Mutating an antibody Fv against a bacterial gamma-butyrobetaine hydroxylase-like domain

A tryptophan stands out as the only helical residue in a site otherwise built from strands and loops. It belongs to our target, a bacterial gamma-butyrobetaine hydroxylase-like N-terminal domain-containing protein. Every structure and outcome here comes from computer prediction, with nothing measured in a lab.

Target sequence: MDHFPTKISANRTNRILTIEWDDGHVSQYPFGLLRAACPCASCRGGHEYMRSEPDEEVFEVNLPESPATRMKKLEAVGSYAITIEWEDGHHFGIFNWHYLRKLCPCEICRPSK

Starting Fv: VH: QITLKESGPTLVKPTQTLTLTCTVSGFDFTIFELNWIRQPPGKALEWLGVIVNPWLESYNAAFMSRLTITKDNSKNQVVLTMNNMDPVDTATYYCARSSRSRRDDYFDYWGQGTLVTVSS VL: DIQMTQSPSSLSASVGDRVTITCKASQDISNYLAWYQQKPGKAPKLLIYDADTRATGVPDRFSGSGYGTDFTFTISSLQPEDIATYFCQQADNQYYTFGQGTKLEIK

Folding the sequences together gives this model.
Amino acid sequence: MDHFPTKISANRTNRILTIEWDDGHVSQYPFGLLRAACPCASCRGGHEYMRSEPDEEVFEVNLPESPATRMKKLEAVGSYAITIEWEDGHHFGIFNWHYLRKLCPCEICRPSK
Amino acid sequence: QITLKESGPTLVKPTQTLTLTCTVSGFDFTIFELNWIRQPPGKALEWLGVIVNPWLESYNAAFMSRLTITKDNSKNQVVLTMNNMDPVDTATYYCARSSRSRRDDYFDYWGQGTLVTVSS
Amino acid sequence: DIQMTQSPSSLSASVGDRVTITCKASQDISNYLAWYQQKPGKAPKLLIYDADTRATGVPDRFSGSGYGTDFTFTISSLQPEDIATYFCQQADNQYYTFGQGTKLEIK
Repeated sequence: MDHFPTKISANRTNRILTIEWDDGHVSQYPFGLLRAACPCASCRGGHEYMRSEPDEEVFEVNLPESPATRMKKLEAVGSYAITIEWEDGHHFGIFNWHYLRKLCPCEICRPSK
Repeated sequence: QITLKESGPTLVKPTQTLTLTCTVSGFDFTIFELNWIRQPPGKALEWLGVIVNPWLESYNAAFMSRLTITKDNSKNQVVLTMNNMDPVDTATYYCARSSRSRRDDYFDYWGQGTLVTVSS
Repeated sequence: DIQMTQSPSSLSASVGDRVTITCKASQDISNYLAWYQQKPGKAPKLLIYDADTRATGVPDRFSGSGYGTDFTFTISSLQPEDIATYFCQQADNQYYTFGQGTKLEIK
């Protein structure tokens, strides 16, 4: 079942993007995770990439605080996605709701082993 | 003609919740953003936040625990709700339009402002 | 947050004088800086954006310059109607911050 956000906001001080979903779930994404998981063609190796879900490896990357992980701008893309501009100028990733829901790092969505 | 008008003026007591409405006309809400900005007496302007659509919000981190901004495109209104008001929150509150651009993030149209006084 | 430090905090000048106000950013903001005029009891008015570009209808006596962290706003020949407070604002990111302002008075 696809979920839609009811509220999206970013805290630049805590470096967390928060999404409240229509099922009552709340996702919190570190900016380092969002940058590591950027779904743009250049970050994923081209338009021919078949999968539109985050690679499991992005959850193991802890990108440090840098211009590449400082959020400059957060924009809506229609009613189906957001895009993020980072202080290093990168802005090509379109994070749709399905992708973001799969990227949720919480214990419920990604249980520890 | 582009117009922005804040509700008020408003007197609130400490700990009470402030609600301000900005009513706008003359431009396309789907393209332009409405911001809330305040100015304490004799002090710098402080950007409070922006809402792009009903679900995308950006806030000044210093205020985001107390702020909610909502947008109703059918009513041409943006509403600021700010909880737990304190006398230091006494200020003139403005709504302001920003031109949505990667490089032109400036406030080209402002409301006249509304005074909010927080006192016992 | 990007802090904007503005100087002087107040200034008195005569009609016809050249007036200069400076604004310093706590980090490199390229040319993403705006200047506003705020007359007593009124909302701010955008004068300059992108550090050096006049907004539509703004008289030629108003100008801006700078890049990176140090920015200058100039009124080449002060007019009586220029009594106001002047503010800078960074537009490098969407978490906008303003200078504390310079109150300009006519002698």

Numbering is sequential along each chain. Antibody residues are marked heavy-chain or light-chain, and unmarked residues are the target's.

At the start, heavy-chain W55 in CDR-H2 rests against that tryptophan, W97, along with T6, I8, A76 and I82. Heavy-chain L56 covers I8, L74, E75 and A76, while CDR-H3 and CDR-L3 meet R12, K72, K73 and E85. Each variant is made from, and compared with, the best design so far, called the template.

1. Q: Light-chain N93 in CDR-L3 lies against K72. What does light-chain N93T do? A: Predicted binding is reduced, and the template stays. The variant cannot be placed reliably, so a poor fit for the branched threonine is only a guess.

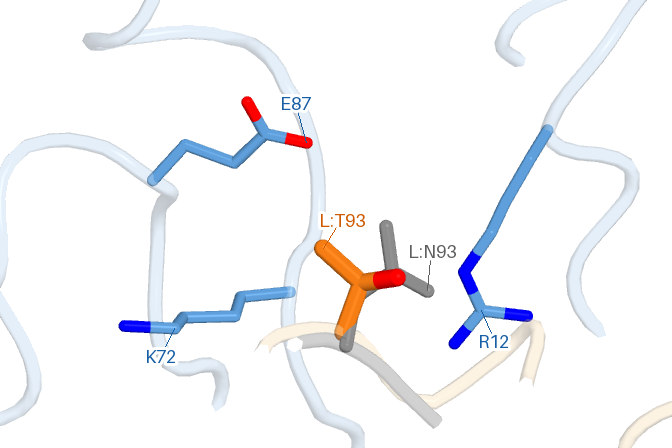
Light-chain N93T, with the old side chain gray, the new one orange, and target R12, K72 and E87 blue. Only one of the repeated predictions is pictured each time, with dashes for its possible hydrogen bonds; the text counts only contacts that most of the models share.

2. Q: In CDR-H3, heavy-chain R102 grazes K73, and heavy-chain R103 forms a salt bridge with E85 near the like-charged K72. How does heavy-chain R102S/R103G fare? A: It ranks lower, with no dependable pose. Lost charge or a floppier loop could be responsible.

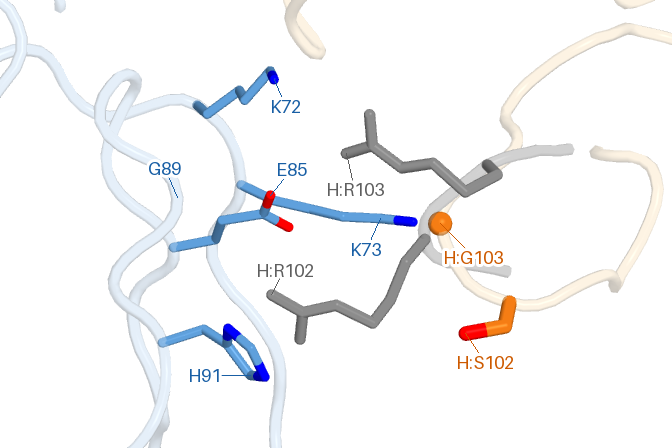
Heavy-chain R102S/R103G laid onto the template's pose, near K72, K73 and E85.

3. Q: Light-chain Q27 in CDR-L1 brushes E87, and light-chain N93 contacts K72. What about light-chain Q27L/N93E? A: Predicted binding is greatly reduced. The pose is uncertain; E87 might repel the new glutamate, but neither mutation is tested alone.

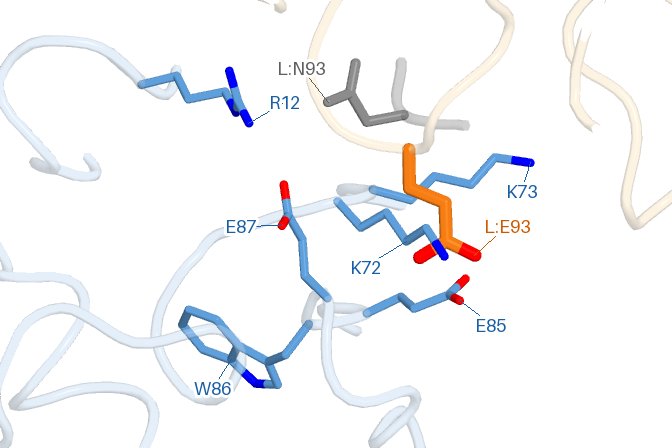
Light-chain N93E laid onto the template's pose, near K72, E85 and E87.

4. Q: Heavy-chain E57 in CDR-H2 pairs with K7 and shares a backbone hydrogen bond with I8, while light-chain N93 meets K72. What follows from heavy-chain E57P/light-chain N93T? A: The variant ranks far lower and has no trustworthy pose. The threonine already costs something alone, and proline, lacking both charge and a backbone NH, probably adds to that.

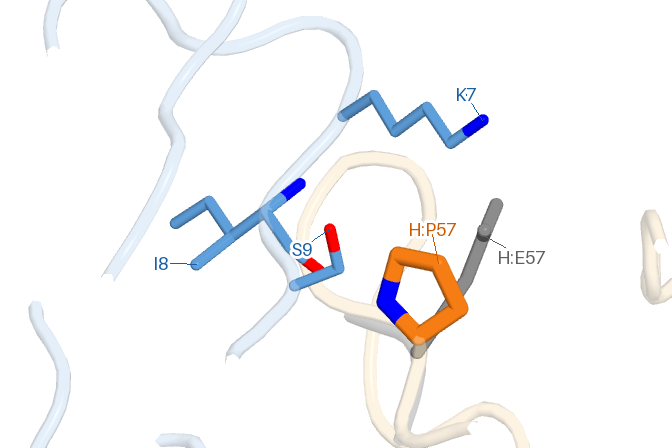
Heavy-chain E57P laid onto the template's pose, beside K7, I8 and S9.

5. Q: Light-chain Y95 in CDR-L3 leans on R12. What happens with light-chain Y95D? A: Predicted binding is greatly improved, and this becomes the template. The aspartate keeps the contact and adds a salt bridge to R12, which also gains a hydrogen bond from light-chain Q94. Charge pairing here apparently outweighs losing the heavy-chain R103 bridge to E85 and the light-chain N93 contact with K72.

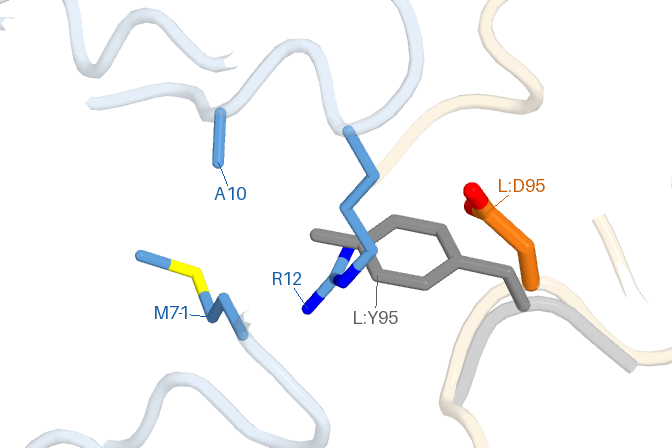
Light-chain Y95D with A10, R12 and M71.

6. Q: Heavy-chain V52 in CDR-H2 has no lasting contact. Light-chain Q94 lies along K73 and hydrogen-bonds to R12 and the backbones of K72 and L74. Where does heavy-chain V52I/light-chain Q94D rank? A: It ranks higher, and both mutations are kept. The isoleucine only skims L74, whereas the aspartate retains the backbone bonds and forms salt bridges with R12 and K73, making it the likelier contributor. Light-chain D95 loses R12, but heavy-chain R103 regains E85 and light-chain N93 returns to K72.

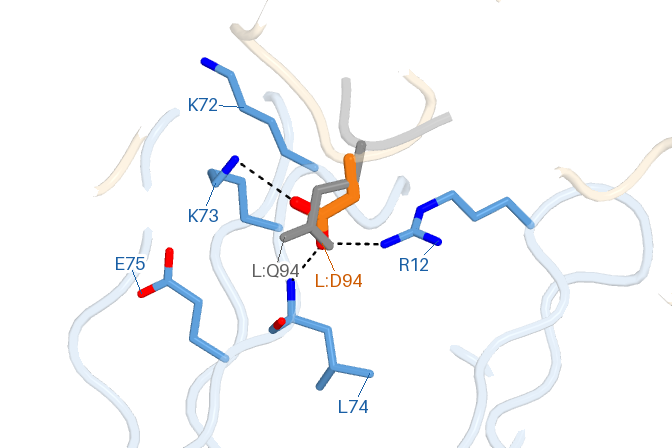
Light-chain Q94D among R12, K72, K73 and L74.

7. Q: Light-chain D94 now bridges R12 and K73. What does light-chain D94A do? A: Predicted binding is sharply reduced. Alanine keeps only the backbone bond to K72. Light-chain D95 recovers R12 and new hydrogen bonds form elsewhere, but these evidently cannot replace a carboxylate between the basic residues.

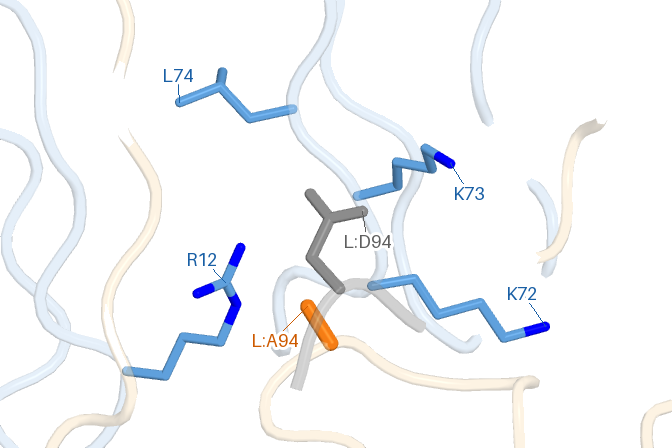
Light-chain D94A with R12, K72, K73 and L74.

8. Q: Heavy-chain R103 pairs with E85, lies against K73 with a backbone hydrogen bond, and sits near the positive charges of K72 and K73. How about heavy-chain R103W? A: It ranks far lower. No reliable pose emerges, though a bulky neutral ring presumably cannot replace the charge facing E85.

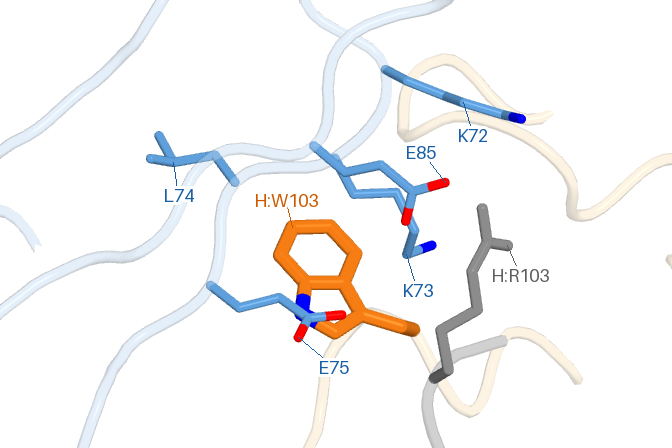
Heavy-chain R103W laid onto the template's pose, near K72, K73 and E85.

9. Q: Heavy-chain N53 in CDR-H2 just reaches A76, and light-chain A91 in CDR-L3 just reaches K73. What comes of heavy-chain N53V/light-chain A91Y? A: Predicted binding is improved, and both enter the template. The new residues touch the same partners just as lightly, so the contacts do not explain the gain.

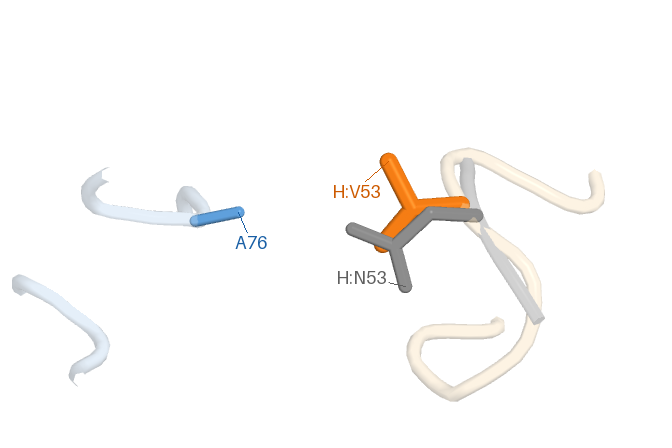
Heavy-chain N53V beside A76.

10. Q: Heavy-chain R102 now rests on E75, while light-chain D94 holds R12 and K73. How does heavy-chain R102L/light-chain D94T compare? A: It ranks far lower, without a settled pose. Both mutations remove a charge that complements the target, so either may be responsible.

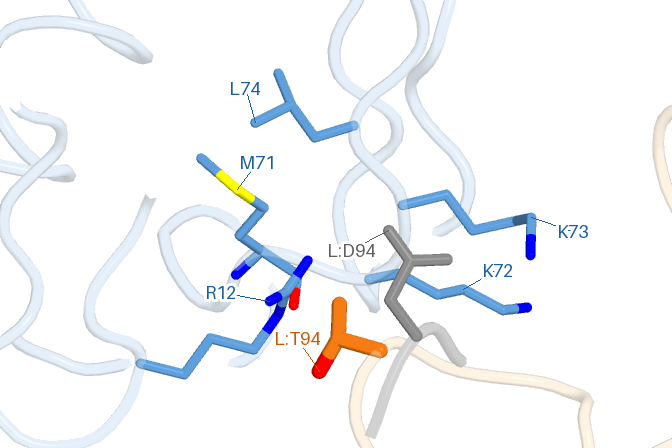
Light-chain D94T laid onto the template's pose, near R12, K72 and K73.

11. Q: Heavy-chain S58 in CDR-H2 grazes R12, and heavy-chain R103 pairs with E85. What does heavy-chain S58E/R103M bring? A: A large reduction in predicted binding. The glutamate forms a salt bridge with R12, but the methionine finds no steady partner. The new bridge may add little because light-chain D94 already serves that arginine.

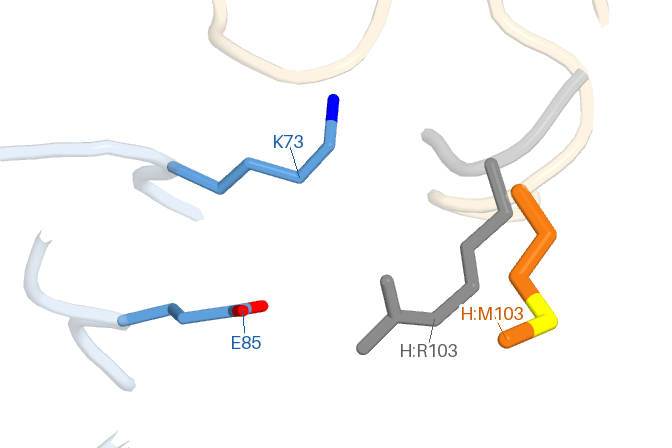
Heavy-chain R103M with K73 and E85.

12. Q: Heavy-chain R102 contacts E75, and light-chain D92 in CDR-L3 pairs with K72 close to the like-charged E87. What about heavy-chain R102S/light-chain D92Y? A: This variant ranks lower. The serine makes a backbone hydrogen bond with K73 and the tyrosine lies against K72, probably a poor trade for the E75 contact and the salt bridge.

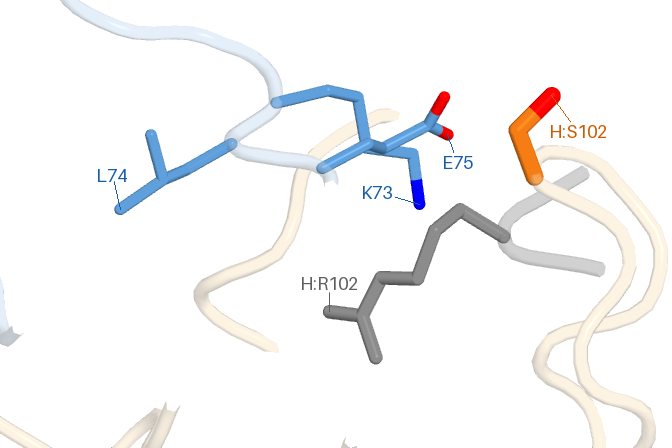
Heavy-chain R102S near K73, L74 and E75.

13. Q: Starting from those same contacts with E75 and K72, what does heavy-chain R102Y/light-chain D92S do? A: Predicted binding is greatly reduced. The tyrosine rests on E75 and hydrogen-bonds to E85, while the serine hardly reaches K72 and K73. Neutral groups seem to be weak substitutes for these charges.

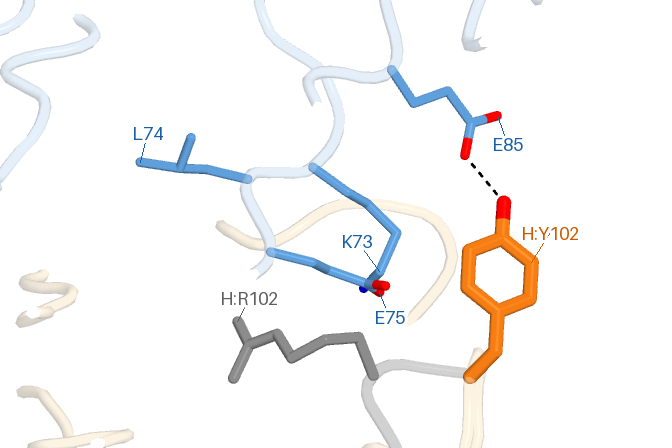
Heavy-chain R102Y near K73, E75 and E85.

14. Q: Heavy-chain V53 brushes A76, and heavy-chain R103 bridges to E85. Where does heavy-chain V53I/R103Y land? A: It ranks far lower, and its placement is uncertain. Losing the arginine is a plausible cause, in line with its earlier replacements, although the isoleucine may contribute.

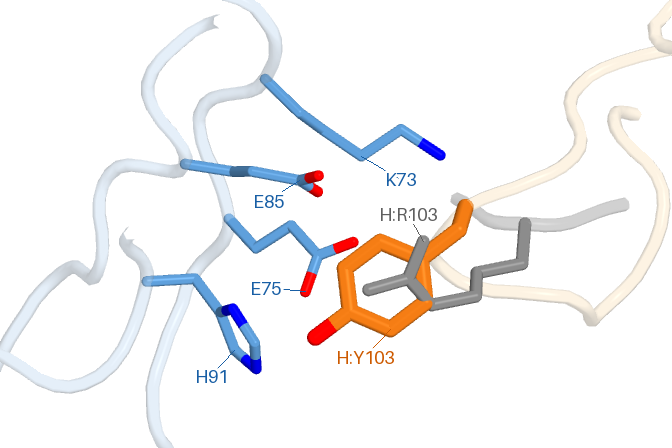
Heavy-chain R103Y with K73, E75, E85 and H91.

15. Q: Heavy-chain R102 lies against E75. What does heavy-chain R102W do by itself? A: Predicted binding is strongly reduced. The tryptophan contacts both E75 and E85, which suggests that this acidic patch prefers positive charge to added bulk.

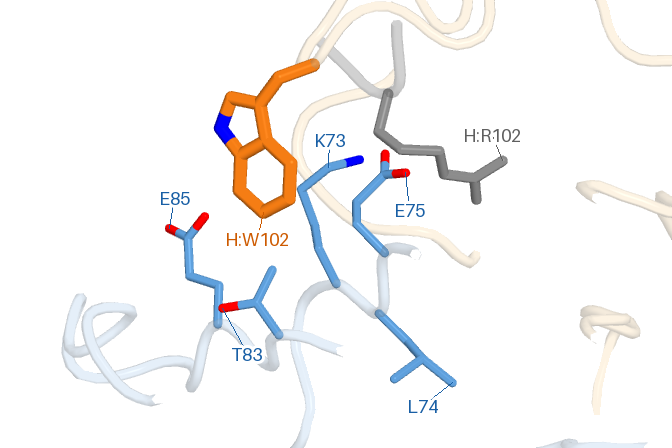
Heavy-chain R102W near E75, T83 and E85.

16. Q: Light-chain Y91 skims K73, and light-chain D94 pairs with R12 and K73. How does light-chain Y91F/D94S fare? A: It ranks lower. The phenylalanine has no stable contact, and the serine bonds only to the K72 backbone. Light-chain D95 picks up R12, but that probably falls short of replacing the lost salt bridges.

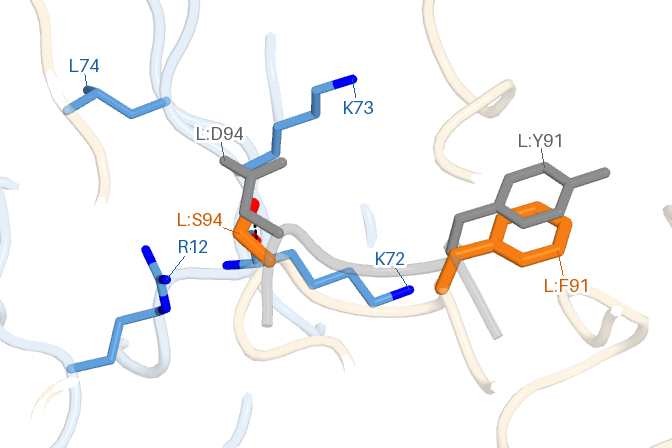
Light-chain Y91F/D94S with R12, K72, K73 and L74.

17. Q: Heavy-chain E57 pairs with K7, and heavy-chain R102 meets E75. What is the effect of heavy-chain E57Y/R102E? A: The variant ranks far lower. The tyrosine keeps the K7 contact and the I8 backbone bond but loses the salt bridge. The new glutamate has no steady partner, perhaps because E75 repels it.

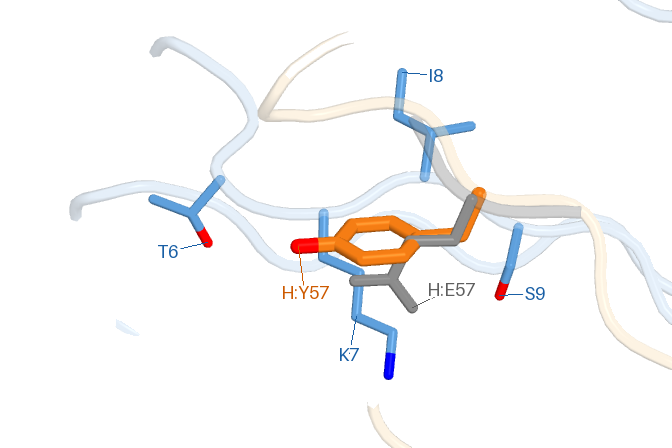
Heavy-chain E57Y beside T6, K7, I8 and S9.

The best design is variant 9, which ranks far higher than the start and carries heavy-chain V52I/N53V and light-chain A91Y/Q94D/Y95D.

Final Fv: VH: QITLKESGPTLVKPTQTLTLTCTVSGFDFTIFELNWIRQPPGKALEWLGVIIVPWLESYNAAFMSRLTITKDNSKNQVVLTMNNMDPVDTATYYCARSSRSRRDDYFDYWGQGTLVTVSS VL: DIQMTQSPSSLSASVGDRVTITCKASQDISNYLAWYQQKPGKAPKLLIYDADTRATGVPDRFSGSGYGTDFTFTISSLQPEDIATYFCQQYDNDDYTFGQGTKLEIK

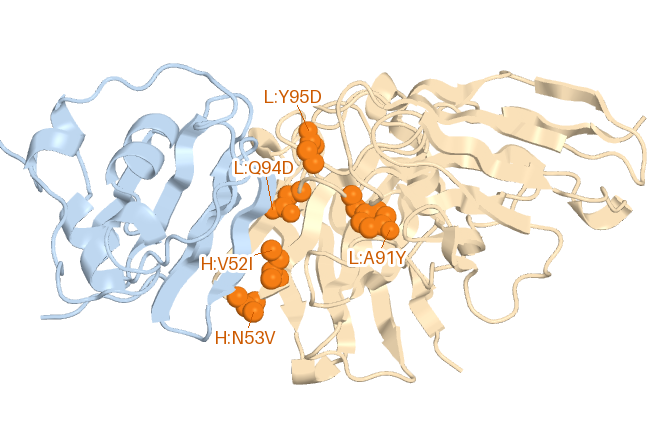
The final complex, with the target pale blue, the binder pale orange, and side chains that differ from the start as orange spheres.

So what does this target want from a binder? The predictions favor an acidic CDR-L3 facing its basic residues. The clearest case is light-chain D94, which bridges R12 and K73. Light-chain D92 pairs with K72, and light-chain N93, preferred over threonine, contacts K72 and E87. Aspartate is also favored over tyrosine at light-chain 95, although its salt bridge is absent from the final model.

In CDR-H3, the predictions favor heavy-chain R102 and R103 opposite E75 and E85. In CDR-H2, they favor heavy-chain E57, with an acid for K7 and a backbone able to bond with I8. Heavy-chain W55 and L56 supply the modelled hydrophobic contact, heavy-chain M64 covers S9 to N11, and heavy-chain D105 pairs with K73, though no variant tests these positions.

The changes to avoid, by these predictions, are those that strip a matched charge for a small, aromatic or otherwise neutral side chain, or reverse it. Such variants rank lower even when they make new contacts.